Side-chain replacements in a minibinder against a DjlA N-terminal domain

A phenylalanine near the start of a short helix marked one side of the target site, with a pair of adjacent arginines on another helix nearby. The target was a co-chaperone DjlA N-terminal domain-containing protein from a Rhodospirillaceae bacterium, and the binder was a helical protein of 90 residues. All structures and effects were computed, and none was measured experimentally.

Target sequence: MIGRLKEFINGSIAEEAAEKFDEHTIAAAALLVEVATVDDDFSAMERKSILNLIRKKLVNDPSLSEELIACAEAEVSGTVQLFGFTTAITSGFSYQERVDLMQALWEVVLVDGKVNPYEDQLLRRIGGLIHVSDHDRGVARKLAQGG

Starting binder sequence: GMTLEEFLREIEGWSEKRKRKLLGYVMHAAEYNPKMEGFTEETLKKISELEDKGKIKEAFEYAYNFLVERYDVDDVEDVFEKALEEYLNQ

Folding the sequences together gives this model.
Amino acid sequence: MIGRLKEFINGSIAEEAAEKFDEHTIAAAALLVEVATVDDDFSAMERKSILNLIRKKLVNDPSLSEELIACAEAEVSGTVQLFGFTTAITSGFSYQERVDLMQALWEVVLVDGKVNPYEDQLLRRIGGLIHVSDHDRGVARKLAQGG
Amino acid sequence: GMTLEEFLREIEGWSEKRKRKLLGYVMHAAEYNPKMEGFTEETLKKISELEDKGKIKEAFEYAYNFLVERYDVDDVEDVFEKALEEYLNQ
């Protein structure tokens, strides 16, 4: 019963999100959540950082940011979809939007200042899968570090 | 160092999430090893496809096979062993 209720609630969130957000928007938010939850669930600082990035880059209406992050959280907890998410991103975002996403991903990973080998490799793999050049990935990382 | 068979045996009982994190450590170790040039974009794509399908053992095998085709097996075994040690000591 409890497991069925959780599944039903998650399915309901996914249906609402599909009505409001493009697949590539959900995928971008899911990647932000994925990199933030590598070690543990969200810190409040990480969640705030992702909400700010969502408001700036992924939605026009700030009131939708909480719905999008909730959908992203459900996507990440349900299955592992790195290749699926990156495919949706390349299909839906311009090159510059993908560069901007790389910067946003680095901002999330760098919130607590230290990058572990898994996070570093994950972002390298994402950059390759969404076809952002090595140069622009390096620039995006530098900008996320403040310079 | 540790053979691939020994490595896979050590992690057999791990959760899928732990295995995915360790795979990232292994790939990172190869990418930053001064004797190695890392993975091609095509190899990264294949590894990610295997992971999405839940085929994490096969992802390790694919990464290993890519490396031993290009580098000394002792160096590849060292990469895997040191990545495991680093993960366990984090």

The binder met the target through its second and third helices. Each variant was made from, and compared with, the best design so far, termed the incumbent.

The first variant combined R20Q and D52K. Binder Arg20 had rested against target Val80, while Asp52 had touched target Gln81 and Phe83 and hydrogen-bonded to the backbone of Leu82, Phe83 and Gly84. Predicted binding after these replacements was far weaker. Gln20 kept the Val80 contact and bonded to its backbone, but Lys52 only grazed Gln81. Lysine cannot accept hydrogen bonds from backbone amides as aspartate can, a likely cause, although neither replacement was tested alone.

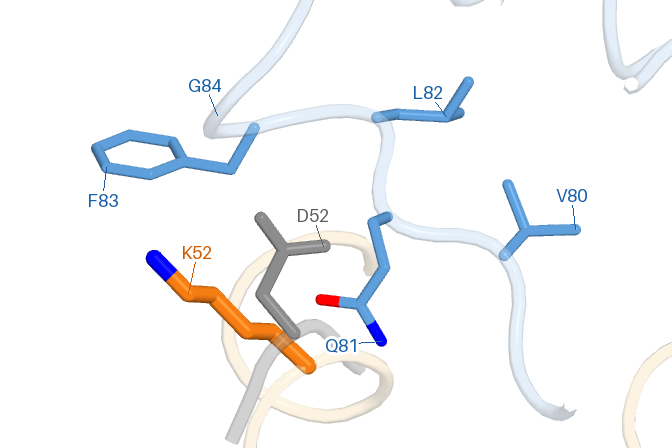
D52K beside target Val80 to Gly84, with the old side chain gray, the new one orange and target residues blue. Each close-up shows one of several predicted models, with close polar atoms joined by dashes; the text follows the consensus of the predictions, so the two can differ.

M27N was paired with E86D. Binder Met27 had lain against target Gln121, and Glu86 had only brushed target Pro117. The pair yielded a binder predicted to grip much less firmly. Asn27 still reached Gln121 and Asp86 made no lasting contact, while binder His28 and Tyr32 lost their hydrogen bonds to target Asp120. The smaller, polar residue at position 27 may have unsettled that region.

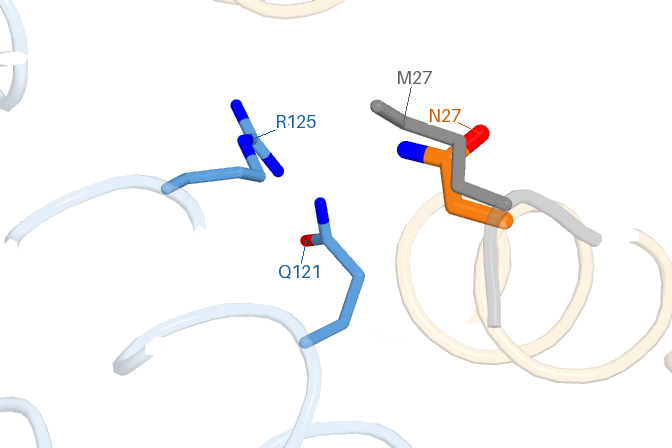
M27N with target Gln121 and Arg125.

D52L replaced the backbone-bonding aspartate with a nonpolar residue of similar shape. The computed effect was to reduce binding. Leu52 touched target Gln81 and Phe83 but formed no backbone hydrogen bonds, suggesting that nonpolar contact could not substitute for them.

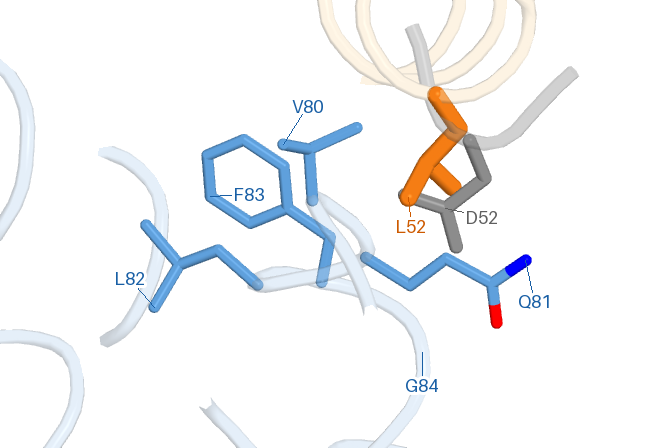
D52L with target Val80 to Gly84.

E31S and D52R changed both contact helices. Binder Glu31 had formed a hydrogen bond to target Gln121 and a salt bridge to Arg124, and Asp52 had held the target backbone. The variant's predicted grip was far looser, and no reliable bound arrangement emerged. Removing two carboxylates and introducing a positive charge plausibly suited this arginine-bearing site poorly.

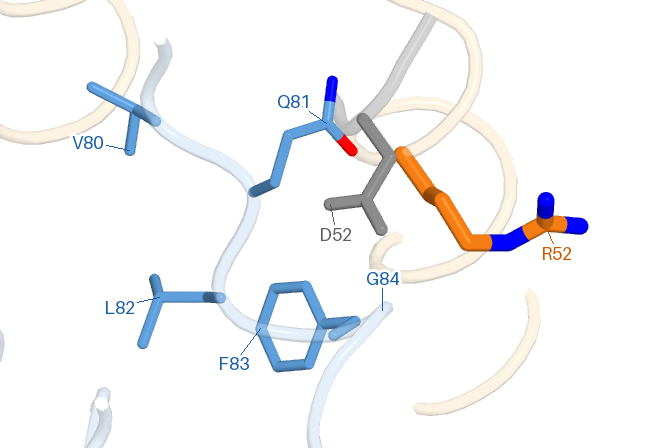
D52R with target Val80 to Gly84.

M27V and E31N shortened two binder side chains that had touched target Gln121. Predicted affinity went down. Val27 remained against Gln121, while Asn31 touched target Arg124 without the former salt bridge or hydrogen bond. Reduced reach at either position could have been responsible.

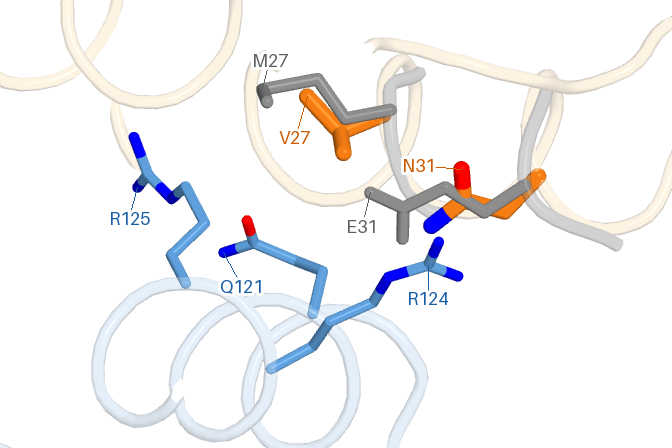
E31N and M27V with target Gln121, Arg124 and Arg125.

E31P and E51G replaced the binder glutamates that had paired with target Arg124 and Arg125, respectively. Modelled binding was far weaker, and the complex could not be placed with confidence. Besides removing the charges, proline and glycine both tend to destabilize helices, which may have compounded the loss.

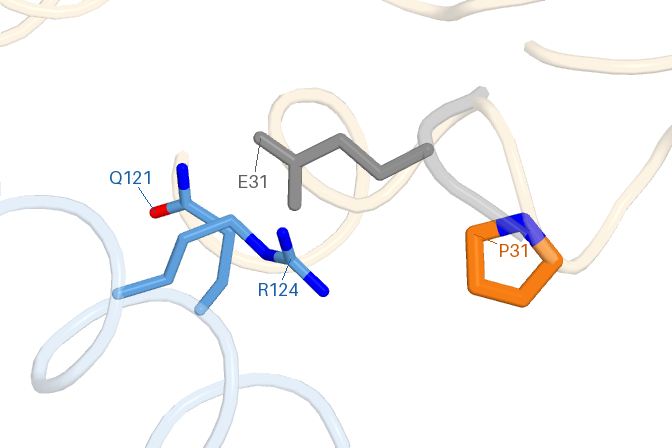
E31P with target Gln121 and Arg124, the variant superimposed on the earlier design's pose.

E31F placed an aromatic ring where the glutamate had engaged target Gln121 and Arg124. It yielded a binder expected to grip about as firmly as the incumbent, and was not retained. Phe31 lay against Arg124 without the polar bonds. Contact between the ring and the arginine probably compensated, so the salt bridge appeared replaceable.

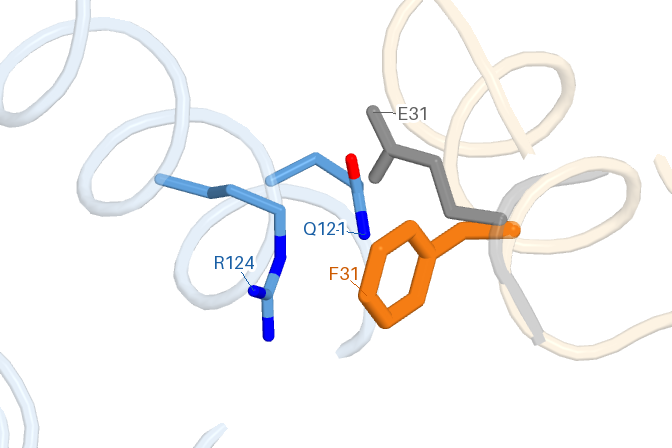
E31F with target Gln121 and Arg124.

S48T and E49I altered neighbors on the third helix. Binder Ser48 had hydrogen-bonded to target Arg125, and Glu49 had leaned on target Phe83. Their computed effect was to boost binding, and this variant became the incumbent. Thr48 preserved the hydrogen bond and added contacts with target Leu82, Phe83 and Leu129, while Ile49 stayed against Phe83. Better coverage of this hydrophobic patch probably outweighed the loss of binder Asp52's bond to target Gly84, though the two contributions were not separated.

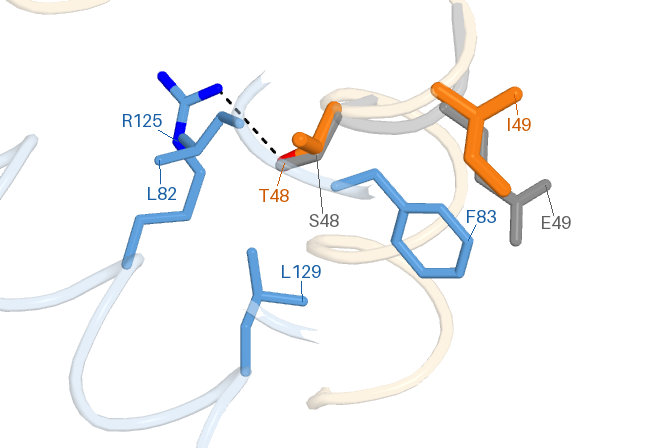
S48T and E49I with target Leu82, Phe83, Arg125 and Leu129.

H28D replaced a binder histidine that had nestled against target Pro117, Asp120 and Gln121 and hydrogen-bonded to Asp120. The modelled grip was much looser than before. Asp28 retained the Pro117 contact but brought a negative charge close to Asp120, probably turning attraction into repulsion.

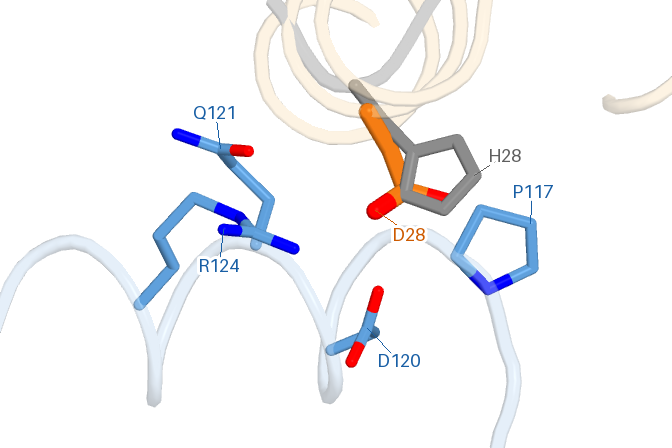
H28D with target Pro117, Asp120, Gln121 and Arg124.

D52Y enlarged the residue that, in the incumbent, touched target Gln81 and bonded to the backbone of Leu82 and Phe83. Predicted affinity fell sharply. Tyr52 lay against Gln81 and Phe83 without those bonds, and binder His28 and Glu31 lost interactions with target Gln121. The bulky ring may have shifted the binder as well as removing an anchor.

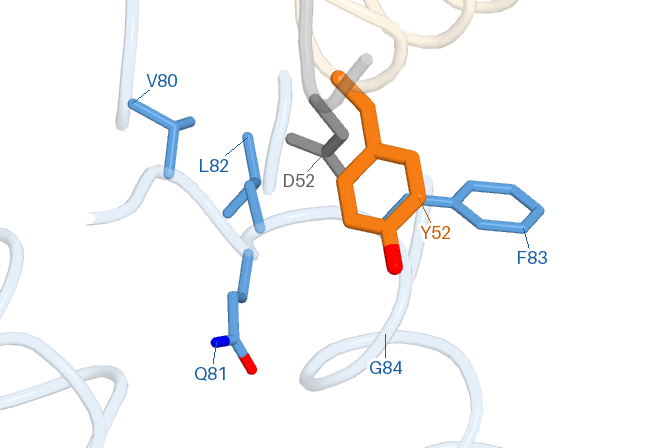
D52Y with target Val80 to Gly84.

L44I changed the branching of a binder leucine that had rested on target Arg125. Predicted binding was about the same, and the leucine was kept. Ile44 made the same contact, as might be expected of a residue of equal size and similar chemistry.

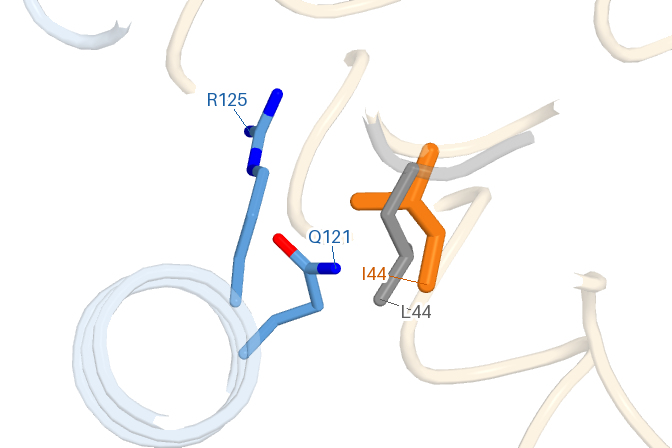
L44I with target Gln121 and Arg125.

F7V shrank a first-helix residue that had no persistent contact with the target. It yielded a binder predicted to grip more firmly and was carried forward. Val7 did not reach the target either. Elsewhere, binder Glu41 exchanged a hydrogen bond to target His131 for a salt bridge to Arg137, and binder Asp52 gained contact with target Leu82. An indirect adjustment of the helices was possible, but the contacts did not establish a cause.

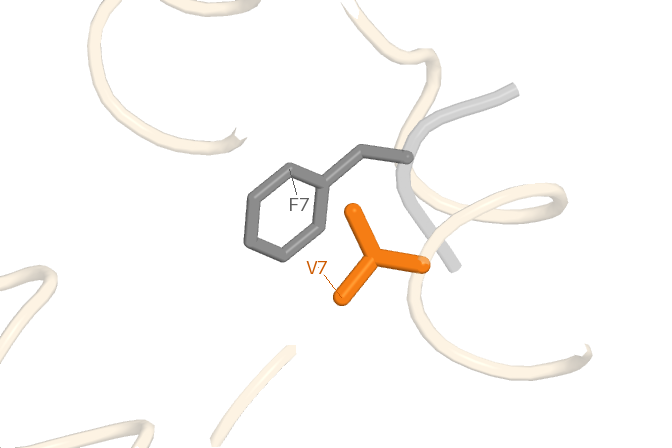
F7V, with no target residue close enough to be drawn.

H28K substituted a positive charge for the histidine bonded to target Asp120. Its modelled effect was a large reduction in binding. Lys28 formed a salt bridge to Asp120 but no longer touched target Gln121, and binder Tyr32 lost its own bond to Asp120. Complementary charge was apparently insufficient without the fit of the histidine ring.

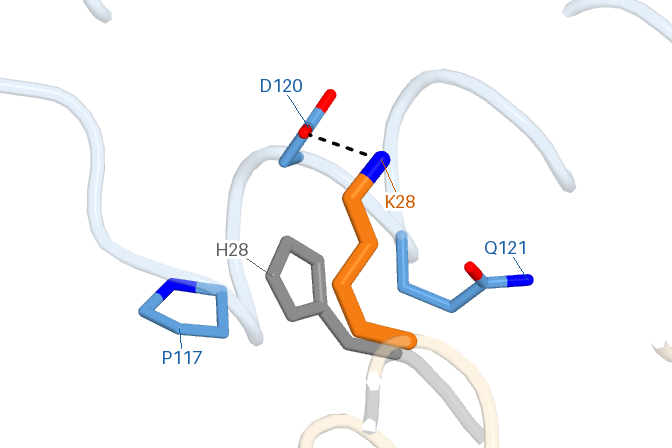
H28K with target Pro117, Asp120 and Gln121.

E31Y and D52V replaced the binder's salt-bridge partner for target Arg124 and its link to the backbone of target Leu82 and Phe83. The variant's predicted grip was looser. Tyr31 lay against Arg124, while Val52 touched only Phe83. Because phenylalanine had been tolerated at position 31, the missing backbone bonds were the likelier cause.

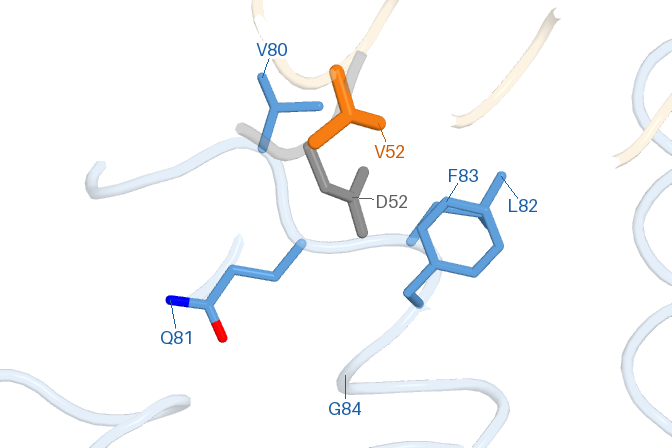
D52V with target Val80 to Gly84.

E51L and D52P replaced adjacent binder acids, one paired with target Arg125 and the other bonded to the target backbone. Computed affinity dropped steeply, and no dependable binding geometry was obtained. Neither new side chain could form those polar interactions, and proline may also have distorted the third helix.

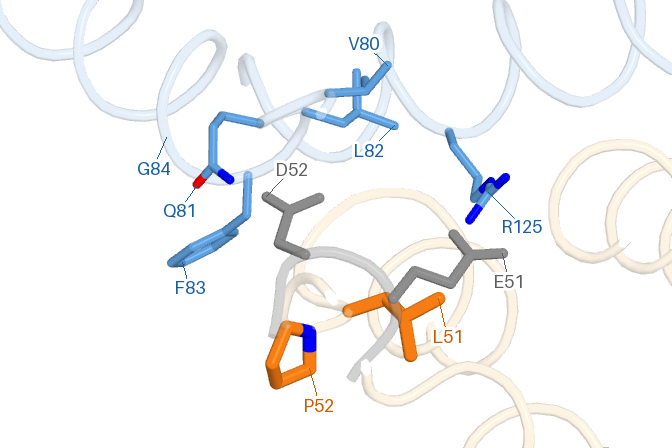
D52P and E51L with target Val80 to Gly84 and Arg125, the variant superimposed on the earlier design's pose.

A29G removed a methyl group from a second-helix position with no sustained target contact. Predicted binding was essentially unchanged, and the incumbent stood. Gly29 also stayed clear of the target, which probably explained the tolerance. A new hydrogen bond from binder Lys17 to the backbone of target Thr37 brought no evident benefit.

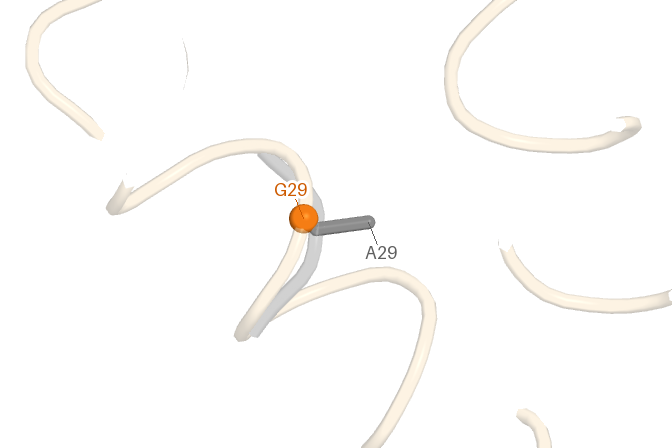
A29G, with no target residue near enough to be shown.

L44Y introduced a larger, aromatic side chain where leucine had touched only target Arg125. The resulting binder was predicted to grip more firmly and became the incumbent. Tyr44 spread across target Arg124, Arg125, Gly128 and Leu129, and binder Glu41 returned from target Arg137 to His131. The ring probably covered surface beside the small glycine that neither leucine nor isoleucine could reach.

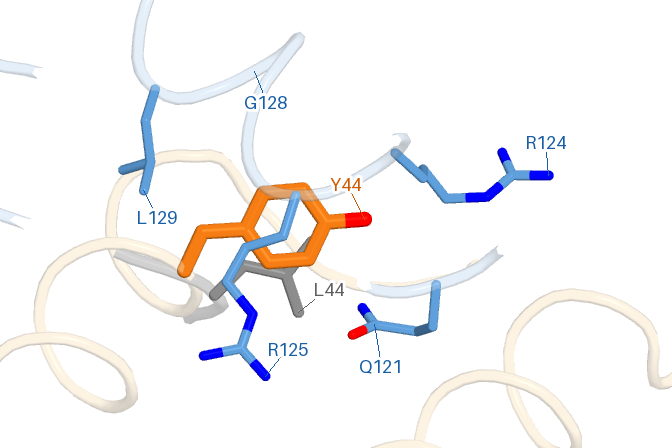
L44Y with target Gln121, Arg124, Arg125, Gly128 and Leu129.

K21Y was combined with H28E. Binder Lys21 had touched target Val38 and Tyr118 and hydrogen-bonded to the Val38 backbone, while His28 had bonded to target Asp120. The computed effect was to reduce binding greatly. Tyr21 kept both contacts but lost the hydrogen bond. Glu28 gained a salt bridge to target Arg124 but sat close to the like-charged Asp120. Repulsion would agree with the H28D result, although K21Y may also have contributed.

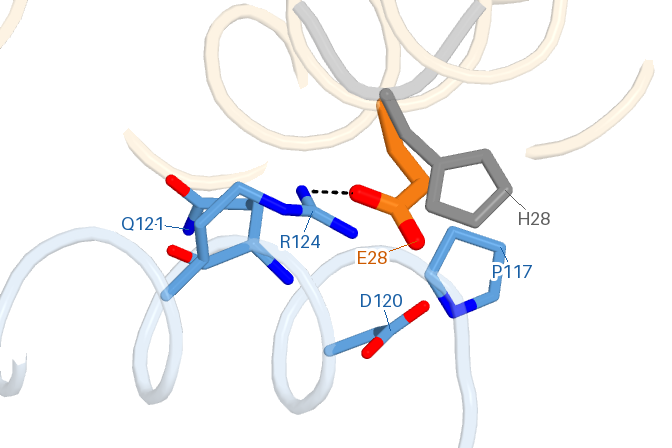
H28E with target Pro117, Asp120, Gln121 and Arg124.

The best design overall carried F7V, L44Y, S48T and E49I. Its interface was modelled with confidence, and its predicted binding was far stronger than that of the starting design.

Final binder sequence: GMTLEEVLREIEGWSEKRKRKLLGYVMHAAEYNPKMEGFTEETYKKITILEDKGKIKEAFEYAYNFLVERYDVDDVEDVFEKALEEYLNQ

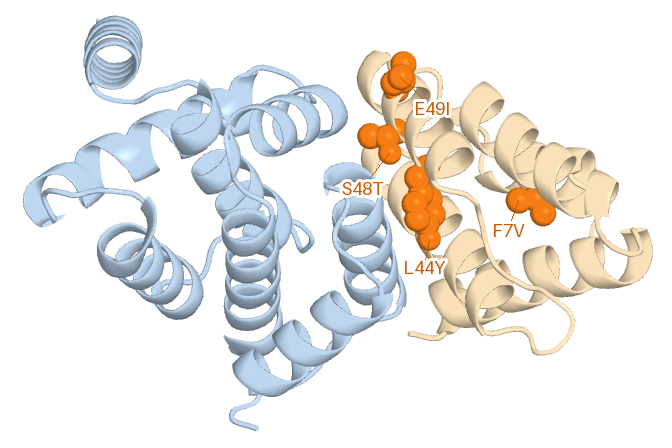
The final complex, with the target pale blue, the binder pale orange and side chains that differ from the start shown as orange spheres.

The predictions favored two polar anchors on the binder: His28 against target Pro117, Asp120 and Gln121, and Asp52 against the backbone of target Leu82 and Phe83. Between them, they favored tyrosine at position 44 over the target arginines and Gly128, and Thr48 together with Ile49 on the hydrophobic patch around target Phe83. Position 31 accepted either glutamate or phenylalanine against target Arg124, and valine was preferred to phenylalanine at position 7 for unclear reasons. Binder Lys21, Met27 and Glu51 were changed only in pairs, so the case for keeping them was less certain. The choices to avoid were acids or lysine at position 28, loss of the aspartate at position 52 and, probably, proline within the contact helices.